# Designing a minibinder against a DUF2867 protein

The target is a DUF2867 domain-containing protein from Chryseobacterium.

Target sequence: MLKIPEKSLLNNQHFDYGDSFVKKFIHKDQNLNSGQIGKLFFTSSSTWIKKLFSLRNRIVKIFGLKIPEGQNEHATDLKYEPGDQIGLFKIFNKTHNEIIIGEDDSHLNFRVSLLLDDHNSLNKKRKLTITTLVQYNNWWGRLYFFPVKPFHKIIVAAKIDAIIKNL

Starting binder: QPPFDVYESDGDVFEELLERDPETRAAVEAMERLLDAAEAAGDDDDDGDGVSDAEFWAQLFSPFKSVR

Modelled complex:
């Protein structure tokens, strides 16, 4: 598997950088769907992401920096339908097996696909694929994302493990 | 052709990432050294600032959009 899953709605999208994180797991519930995965993506927590919060807070404290606060959203109160907004994330599309979130910005656009494979009740094996596509809108977007990339990967890897742990 | 990274596991995907991506492994090690030094100095544990994990992640992509 070298690129975007063929069944993903992101297939054939233009992008400048992409990655996929794939978790294979065993799950008995035949009714598992993208809405449940989306809710867990927004509501689960991970110790790695808490470490990233601590790192940012240390940097801010040491350098006396001030970072504008993001908006608090009640992620558990939303239905996770296209058009919903969760903080900076917008829901762009949803099917039974895939939910696409992201945002557009003057410097870069990004999309994240949370895709479940089709359930085969005979073997109960499932696969969740989180695909991120980034499109740079200018040179500053490209320069900015270069040092951000490893931290993005830490977050997604921690999230996919946390999502499956909380099923 | 654009770069595209893939990380796959039936176990710990985070460990697969660290095994295959030296840049990310170095970032994790640097982060852990800074946090260990802070803990040795007696600094508090911080549960965040009312920003969810997903919102924090989005802020990494779009630092310029949240200014209104």
């Amino acid at each position: 598997m070298l690129k975007i899953p063929e069944k993903s709605l992101l297939n054939n999208q233009h992008f400048d950088y992409g990655d996929s994180f794939v978790k294979k797991f065993i799950h008995k519930d035949q009714n598992l769907n993208s809405g449940q995965i989306g809710k867990l993506f927004f509501t689960s927590s991970s110790t790695w992401i808490k470490k990233l919060f601590s790192l940012r807070n240390r940097i801010v404290k040491i350098f006396g920096l001030k970072i504008p606060e993001g908006q608090n959203e009640h992620a558990t109160d939303l239905k996770y339908e296209p058009g919903d907004q969760i903080g900076l994330f917008k829901i762009f599309n949803k099917t039974h097996n895939e939910i696409i979130i992201g945002e557009d910005d003057s410097h870069l656009n990004f999309r994240v696909s949370l895709l479940l494979d089709d359930h085969n009740s005979l073997n109960k094996k499932r696969k969740l694929t989180i695909t991120t596509l980034v499109q740079y809108n200018n040179w500053w977007g490209r320069l900015y994302f270069f040092p951000v990339k490893p931290f993005h990967k830490i977050i997604v890897a921690a999230k996919i493990d946390a999502i499956i742990k909380n099923l | 052709q654009p770069p595209f990274d893939v990380y796959e596991s039936d176990g710990d995907v985070f460990e697969e990432l660290l095994e295959r991506d030296p840049e990310t492994r170095a970032a994790v090690e640097a982060m852990e050294r800074l946090l260990d030094a802070a803990e040795a100095a007696g600094d508090d544990d911080d549960d965040g600032d009312g920003v969810s994990d997903a919102e924090f992640w989005a802020q990494l992509f779009s630092p310029f959009k949240s200014v209104r």

All structures and outcomes here are predictions from computer models, with no experimental test behind them.

## Asp43Val + Ser62Leu

What happens when two polar loop residues turn hydrophobic? The design ranks better and becomes the template, the running best on which later mutations are made. Binder position 43 trades a salt bridge with target Arg58 for packing against Arg58 and Ile62. Leu62 gives up serine's hydrogen bond to target Asp105 but reaches Glu103 and Phe110. Covering nonpolar surface may outweigh the lost polar bonds, though neither mutation can be credited separately.

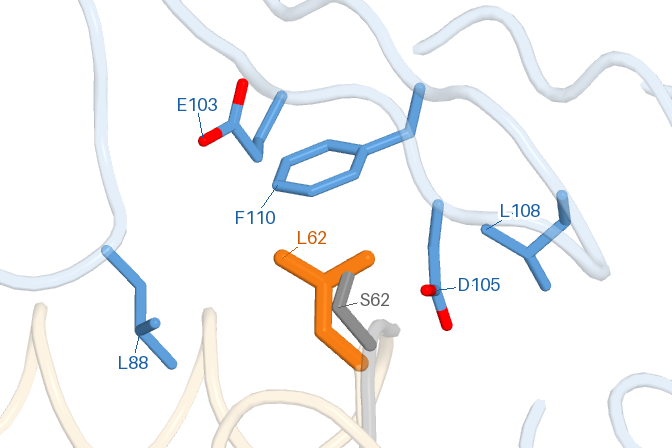
Ser62Leu near target Glu103, Asp105 and Phe110, with the old side chain gray, the new one orange and target residues blue. Only one of the repeated predictions is pictured each time, with dashes for its possible hydrogen bonds; the text goes by what most predictions agree on, which may be fewer bonds.

## Pro3Ile + Gln59Trp

How do isoleucine near the N-terminus and tryptophan in the third helix fare? The modelled interaction gets weaker. Ile3 loses proline's packing on target Tyr17 and its backbone hydrogen bond to Gly18. Trp59 drops glutamine's hydrogen bond to target Arg56 and only grazes Leu88 and Tyr144, so its bulk seems to buy little.

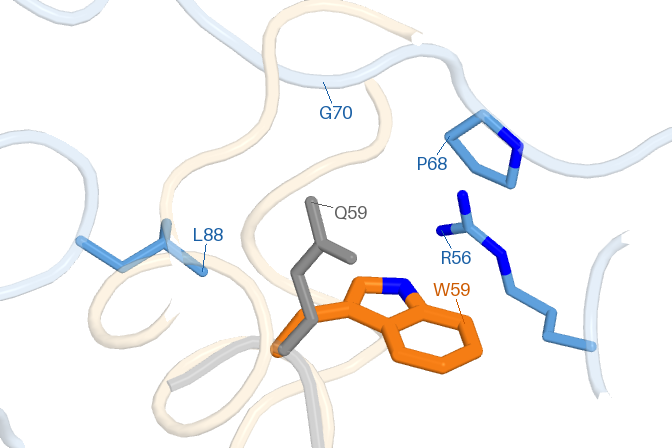
Gln59Trp beside target Arg56, Pro68 and Leu88.

## Ser9Leu + Val13Leu + Met31Phe + Glu55Ser

What about three bulkier hydrophobic residues and one shortened acid? This design ranks far worse. Leu9, on the binder's strand, loses a backbone hydrogen bond to target Lys24, and Leu13, in the first helix, loses one to Asp161. Ser55 escapes the like charge of target Glu73 but forfeits its hold on Gly87 and Leu88. Phe31's added contact with target Phe151 apparently cannot compensate.

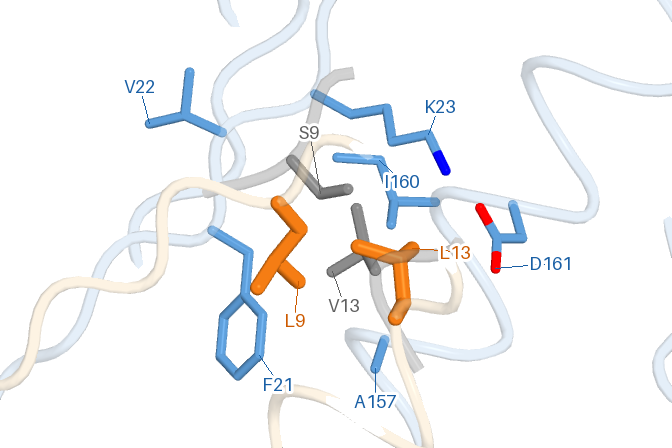
Val13Leu and Ser9Leu with target Phe21, Val22, Lys23 and Asp161.

## Phe4Asn + Val51Lys

Can polar residues replace hydrophobic ones in the strand and a loop? The pair is expected to hurt. Phe4 nestles among target residues including Ile4, Phe15 and Thr131, whereas Asn4 finds no lasting partner, and neighbouring Pro3 loses its backbone bond. Lys51 still touches target Phe53 as valine does, making the missing ring the likelier cause.

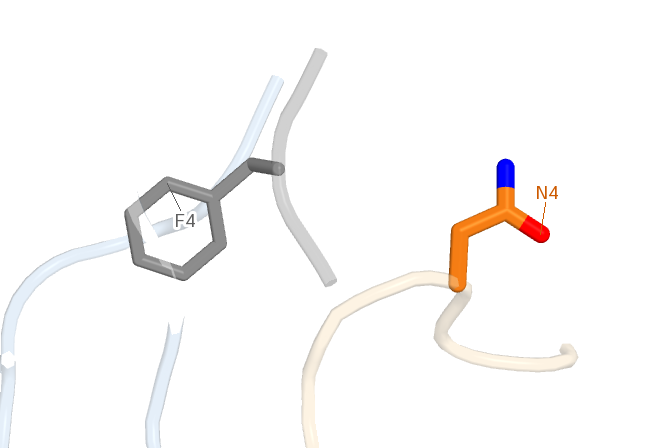
Phe4Asn, with the old binder laid onto the new pose and no target residue near enough to draw.

## Asp10Glu + Val43Asp + Trp57Tyr + Phe61Leu

What follows from two loop mutations and two smaller side chains in the third helix? The ranking is essentially unchanged, and the template stays. Glu10 packs against target Lys24, while Asp43 swaps valine's packing for a salt bridge to Lys61. Tyr57 keeps the hydrogen bond to target His152 but loses Val112, and Leu61 keeps Phe110 and Phe145 but leaves Leu108 and His152. Gains and losses may be cancelling.

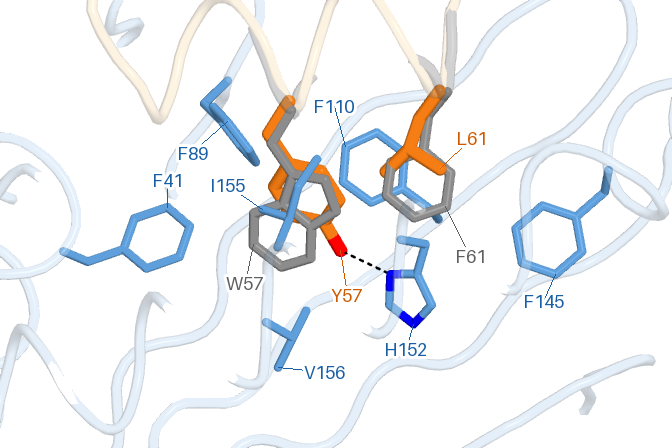
Trp57Tyr and Phe61Leu among target Phe41, Phe89, Phe110, Phe145 and His152.

## Phe4Tyr + Met31Leu

Do two conservative swaps matter? The design ranks about level and is not carried forward. Tyr4 fills much the same site as phenylalanine and adds a hydrogen bond to target Ser20. In the second helix, Leu31 meets the same target residues as methionine: Trp48, Lys51, Leu52 and Leu55. Both sites seem to tolerate similar shapes.

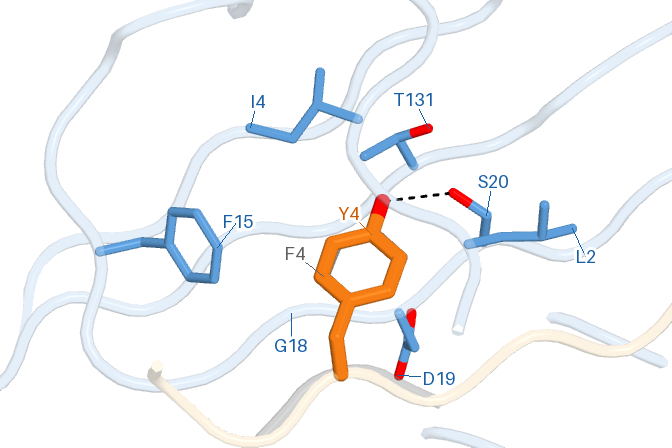
Phe4Tyr with target Ile4, Phe15, Ser20 and Thr131.

## Ser9Asn + Phe14Leu

And asparagine in the strand, with leucine in the first helix? Predicted binding weakens. Like leucine before it, Asn9 loses the backbone bond to target Lys24, suggesting that small serine suits the end of this strand. Leu14 retains target Trp48, Ile154 and Ala157, but loses Ala158 and the backbone bond to Asp161.

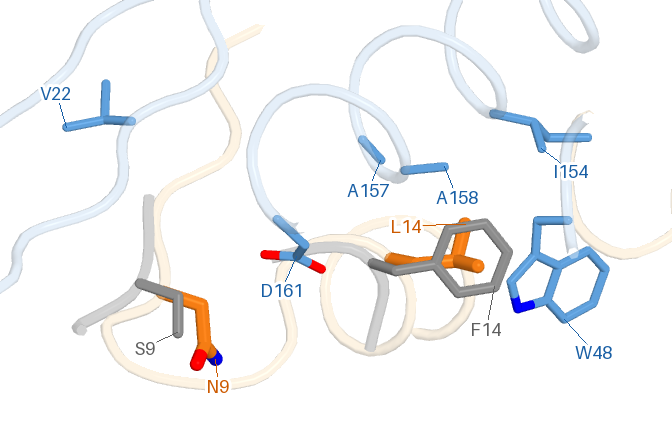
Phe14Leu and Ser9Asn near target Val22, Trp48, Ala158 and Asp161.

## Thr24Trp + Phe56Trp

What does a tryptophan in each of the second and third helices do? Together they rank worse. Trp24 extends from target Ile154 to Lys153 and Ala157, but binder Leu17 loses Phe21 and Lys153, perhaps crowded out. Trp56 reaches no target residue beyond those phenylalanine already touches.

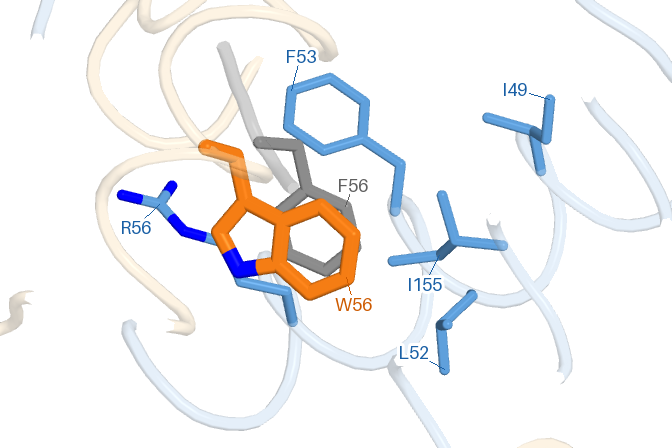
Phe56Trp against target Leu52, Phe53, Arg56 and Ile155.

## Asp10Glu + Ala38Phe + Asp49Ser + Ser66Lys

How does a ring in the second helix fare alongside three loop mutations? The modelled interaction gets stronger, and this design becomes the template. Ala38 hardly reaches target Arg58, whereas Phe38 lies across Leu55, Arg58, Ile59 and Ile62. Glu10 packs on target Lys24, while positions 49 and 66 lose their contacts with Phe53 and Pro68. Covering that hydrophobic helix face is a plausible source of the gain, although Phe38 is not isolated.

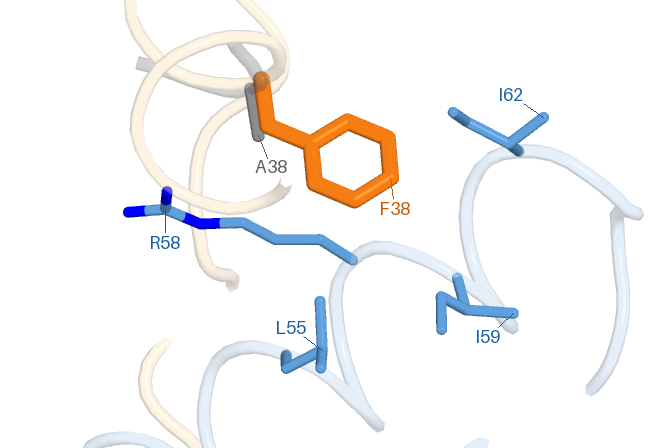
Ala38Phe over target Leu55, Arg58, Ile59 and Ile62.

## Val43Met + Gly48Asn

What comes of larger residues in the long loop? The ranking hardly moves, so the template is kept. Met43 adds target Lys61 to valine's contacts, but binder Asp44 and Asp45 lose hydrogen bonds to Lys61 and Asn57, possibly an even trade. Position 48 stays clear of the target either way.

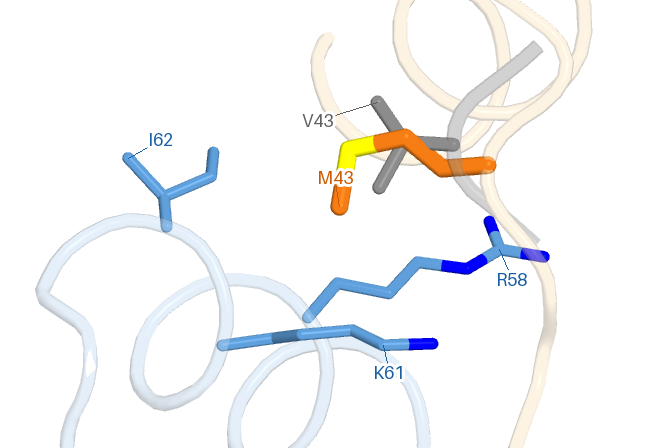
Val43Met beside target Arg58, Lys61 and Ile62.

## Leu35Phe + Pro63Ala

Does the second helix take another ring, with a loop proline removed as well? These mutations are expected to hurt. Leu35 packs against target Lys51, Ser54, Leu55 and Arg58, but Phe35 merely brushes them and loses the backbone bond to Arg58, suggesting a poorer fit. Ala63 still touches target Tyr144, though it may leave the loop floppier.

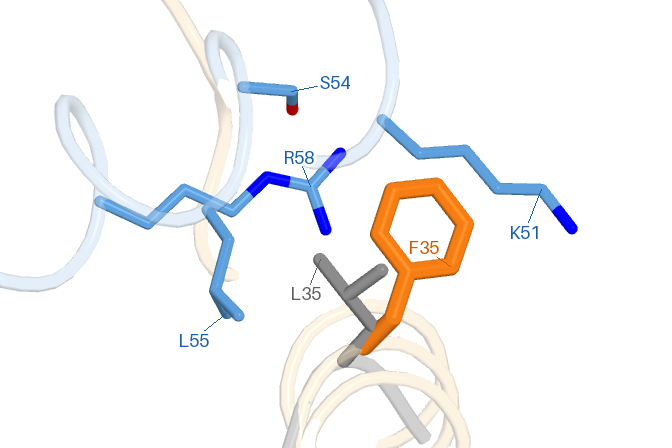
Leu35Phe with target Lys51, Ser54, Leu55 and Arg58.

## Phe56Trp

What does this mutation do alone? It ranks worse. Either ring touches target Leu52, Phe53, Arg56 and Ile155, so the direct contacts do not explain the result. Neighbouring Glu55 loses its packing on target Leu88, which might mean the larger ring nudges the helix.

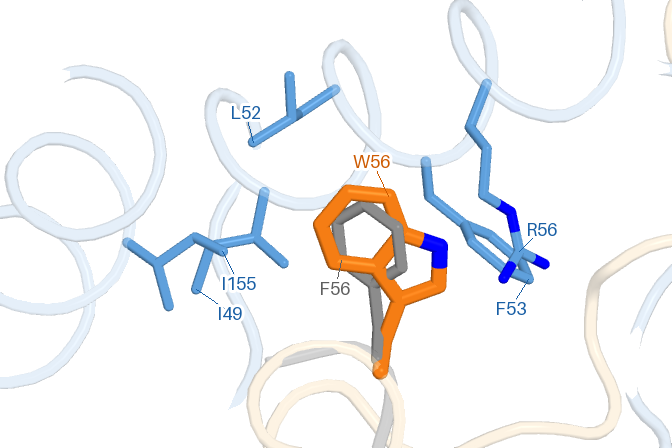
Phe56Trp amid target Ile49, Leu52, Phe53 and Ile155.

## Tyr7Phe + Phe56Tyr

What if one ring loses a hydroxyl and another gains one? The modelled interaction weakens. Phe7 preserves the strand's backbone bonds to target Ser20 and Val22 but cannot hydrogen-bond to Lys153. Tyr56 keeps the same neighbours, bringing a polar group into a largely hydrophobic site with no new bond. Either could carry the cost.

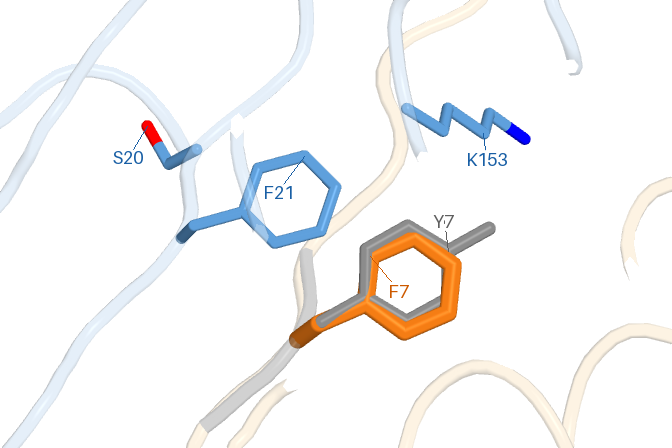
Tyr7Phe next to target Ser20, Phe21 and Lys153.

## Gly11Ala + Thr24Asp + Phe56Leu + Val67Ser

How do four mutations scattered along the binder play out? The design ranks far worse, and its position on the target cannot be reliably modelled. In the template, Gly11 makes a backbone bond to target Lys23, Thr24 touches Ile154, Phe56 sits in its hydrophobic site and Val67 meets Gly70. A strained turn, a charge beside isoleucine or a missing ring could each matter, but these are guesses.

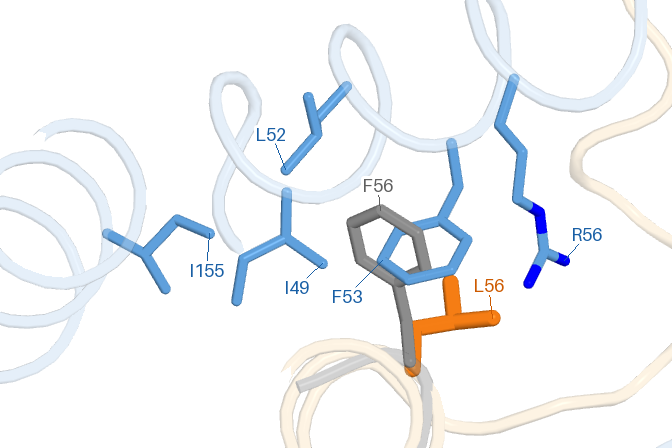
Phe56Leu with target Leu52, Phe53, Arg56 and Ile155.

## Val13Ile + Leu17Ser

Can the first helix grow at one position and shrink at another? The pair is expected to hurt. Ile13 loses target Lys23, Ile160 and the backbone bond to Asp161, while Ser17 abandons Phe21, Lys153 and Ala157. Binder Leu18 picks up some of those contacts, as though the helix shifts to fill the gap.

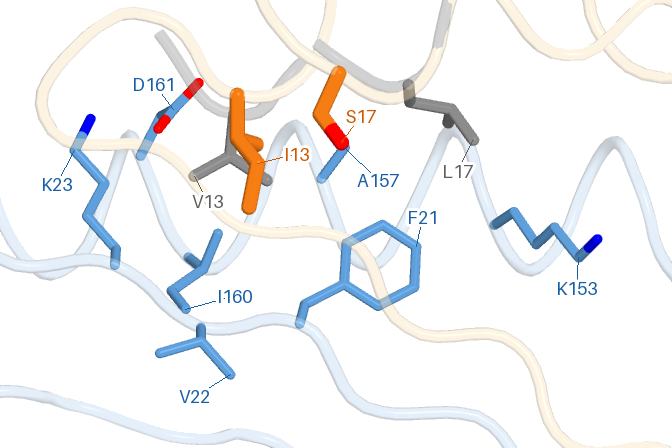
Val13Ile and Leu17Ser facing target Phe21, Lys153, Ala157 and Ile160.

## Ser9Trp + Asp45Gln + Trp57Thr + Arg68His

What happens when the strand gains a tryptophan, the third helix loses one and two loop residues change? The ranking gets much worse. Thr57 scarcely reaches target Ile155, vacating the pocket of Phe41, Phe89, Val112, His152 and Val156. Trp9 loses the backbone pairing with target Val22 and Lys24, and Gln45 loses hydrogen bonds to Ser54 and Asn57. Position 68 has little contact to lose, so the pocket and strand probably matter most.

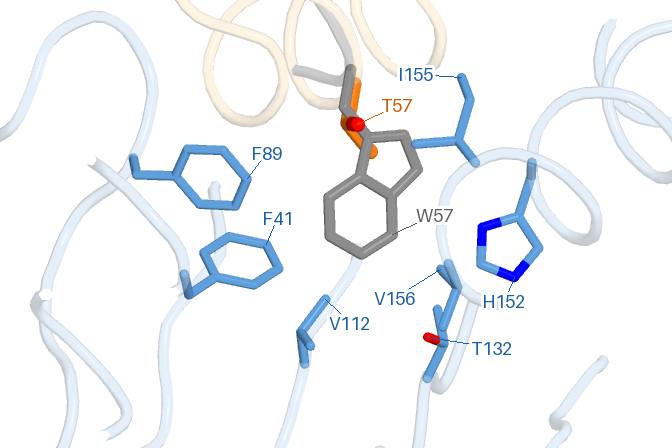
Trp57Thr among target Phe41, Phe89, Val112, His152 and Ile155.

## Asp5Glu + Leu17Ala + Glu32Val + Gln59Asn

How does a longer acid in the strand combine with three shorter helix residues? This design ranks worse. Glu5 gains a salt bridge to target Lys149 but loses the hydrogen bond to Tyr17. Ala17 only skims target Phe21 and Ala157, Val32 gives up the Lys51 salt bridge, and Asn59 no longer bonds to Arg56. The shorter side chains appear to fall short of their partners.

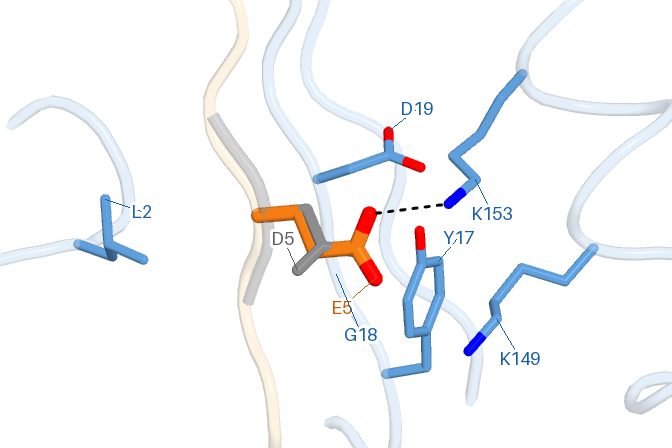
Asp5Glu near target Tyr17, Lys149 and Lys153.

## Glu10Asp + Phe38Ala + Val43Asp + Leu62Ser

What if four positions return to their starting residues? The modelled interaction gets weaker. Asp10 still touches target Lys24, but Ala38 uncovers Leu55, Ile59 and Ile62. Asp43 and Ser62 recover their polar bonds to target Arg58 and Asp105 while losing Ile62 and Phe110. This supports the value of the hydrophobic contacts as a group.

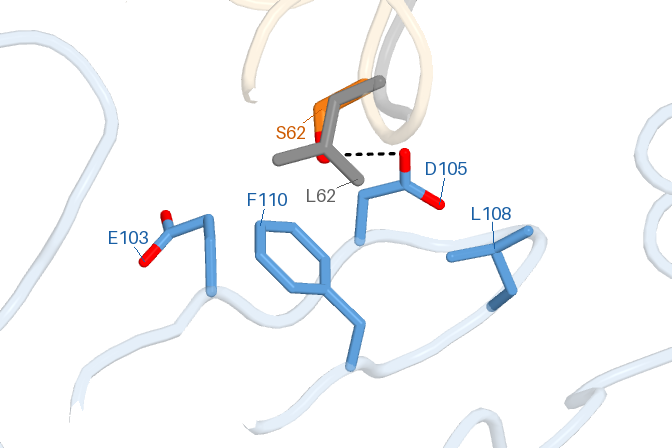
Leu62Ser beside target Glu103, Asp105 and Phe110.

## Phe61Leu

What does leucine at the end of the third helix do by itself? It ranks better and is carried forward. Leu61 keeps target Phe110 and Phe145 while releasing Leu108 and His152, so its own contacts do not explain the gain. Binder Val51 now reaches target Glu69 and Ser52 hydrogen-bonds to Glu73, perhaps because a smaller side chain lets the region settle. In the earlier neutral combination, companion mutations or the different template may have hidden this benefit.

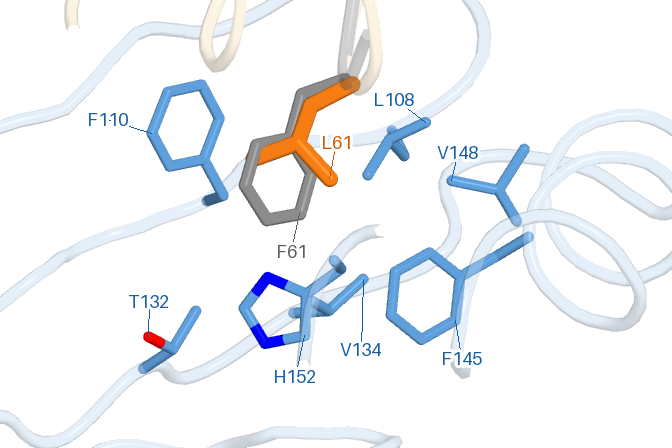
Phe61Leu among target Leu108, Phe110, Phe145 and His152.

## What the target wants from a binder

The best design overall carries Asp10Glu + Ala38Phe + Asp43Val + Asp49Ser + Phe61Leu + Ser62Leu + Ser66Lys. It ranks far better than the start, with a confidently predicted interface.

Final binder: QPPFDVYESEGDVFEELLERDPETRAAVEAMERLLDAFEAAGVDDDDGSGVSDAEFWAQLLLPFKKVR

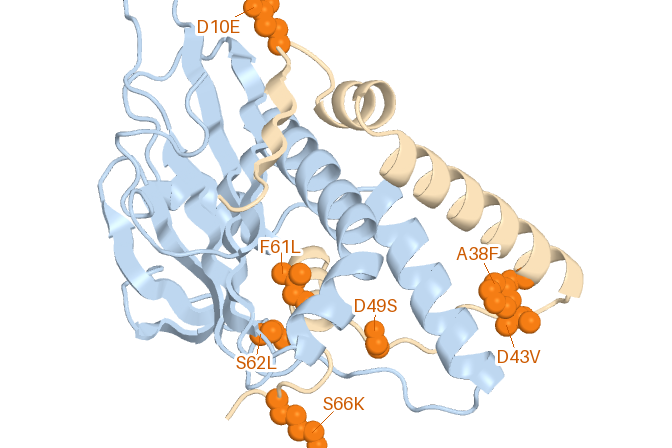
The final complex, with the target pale blue, the binder pale orange and side chains that differ from the start as orange spheres.

The predictions favor a binder strand paired with the target's backbone from Gly18 to Lys24, with an aromatic ring at binder position 4, Tyr7 bonding to target Lys153 and a small serine at 9. In the first helix, they favor Val13, Phe14 and Leu17 against the target surface around Phe21, Ile154 and Ala157.

Along the target helix from Trp48 to Ile62, the models prefer hydrophobic cover: methionine or leucine at binder position 31, leucine at 35, phenylalanine at 38 and valine or methionine at 43. Deeper in, they favor phenylalanine at 56, a large aromatic at 57 that can hydrogen-bond to target His152, and leucines at 61 and 62 against target Phe110.

The predictions argue against enlarging positions 9, 13, 35 and 56, putting small or polar residues at 4, 17 and 57, and giving up the polar contacts of Glu55 and Gln59. Most of these preferences are inferred from combined mutations; only Phe56Trp and Phe61Leu are isolated, and in both the smaller side chain ranks better.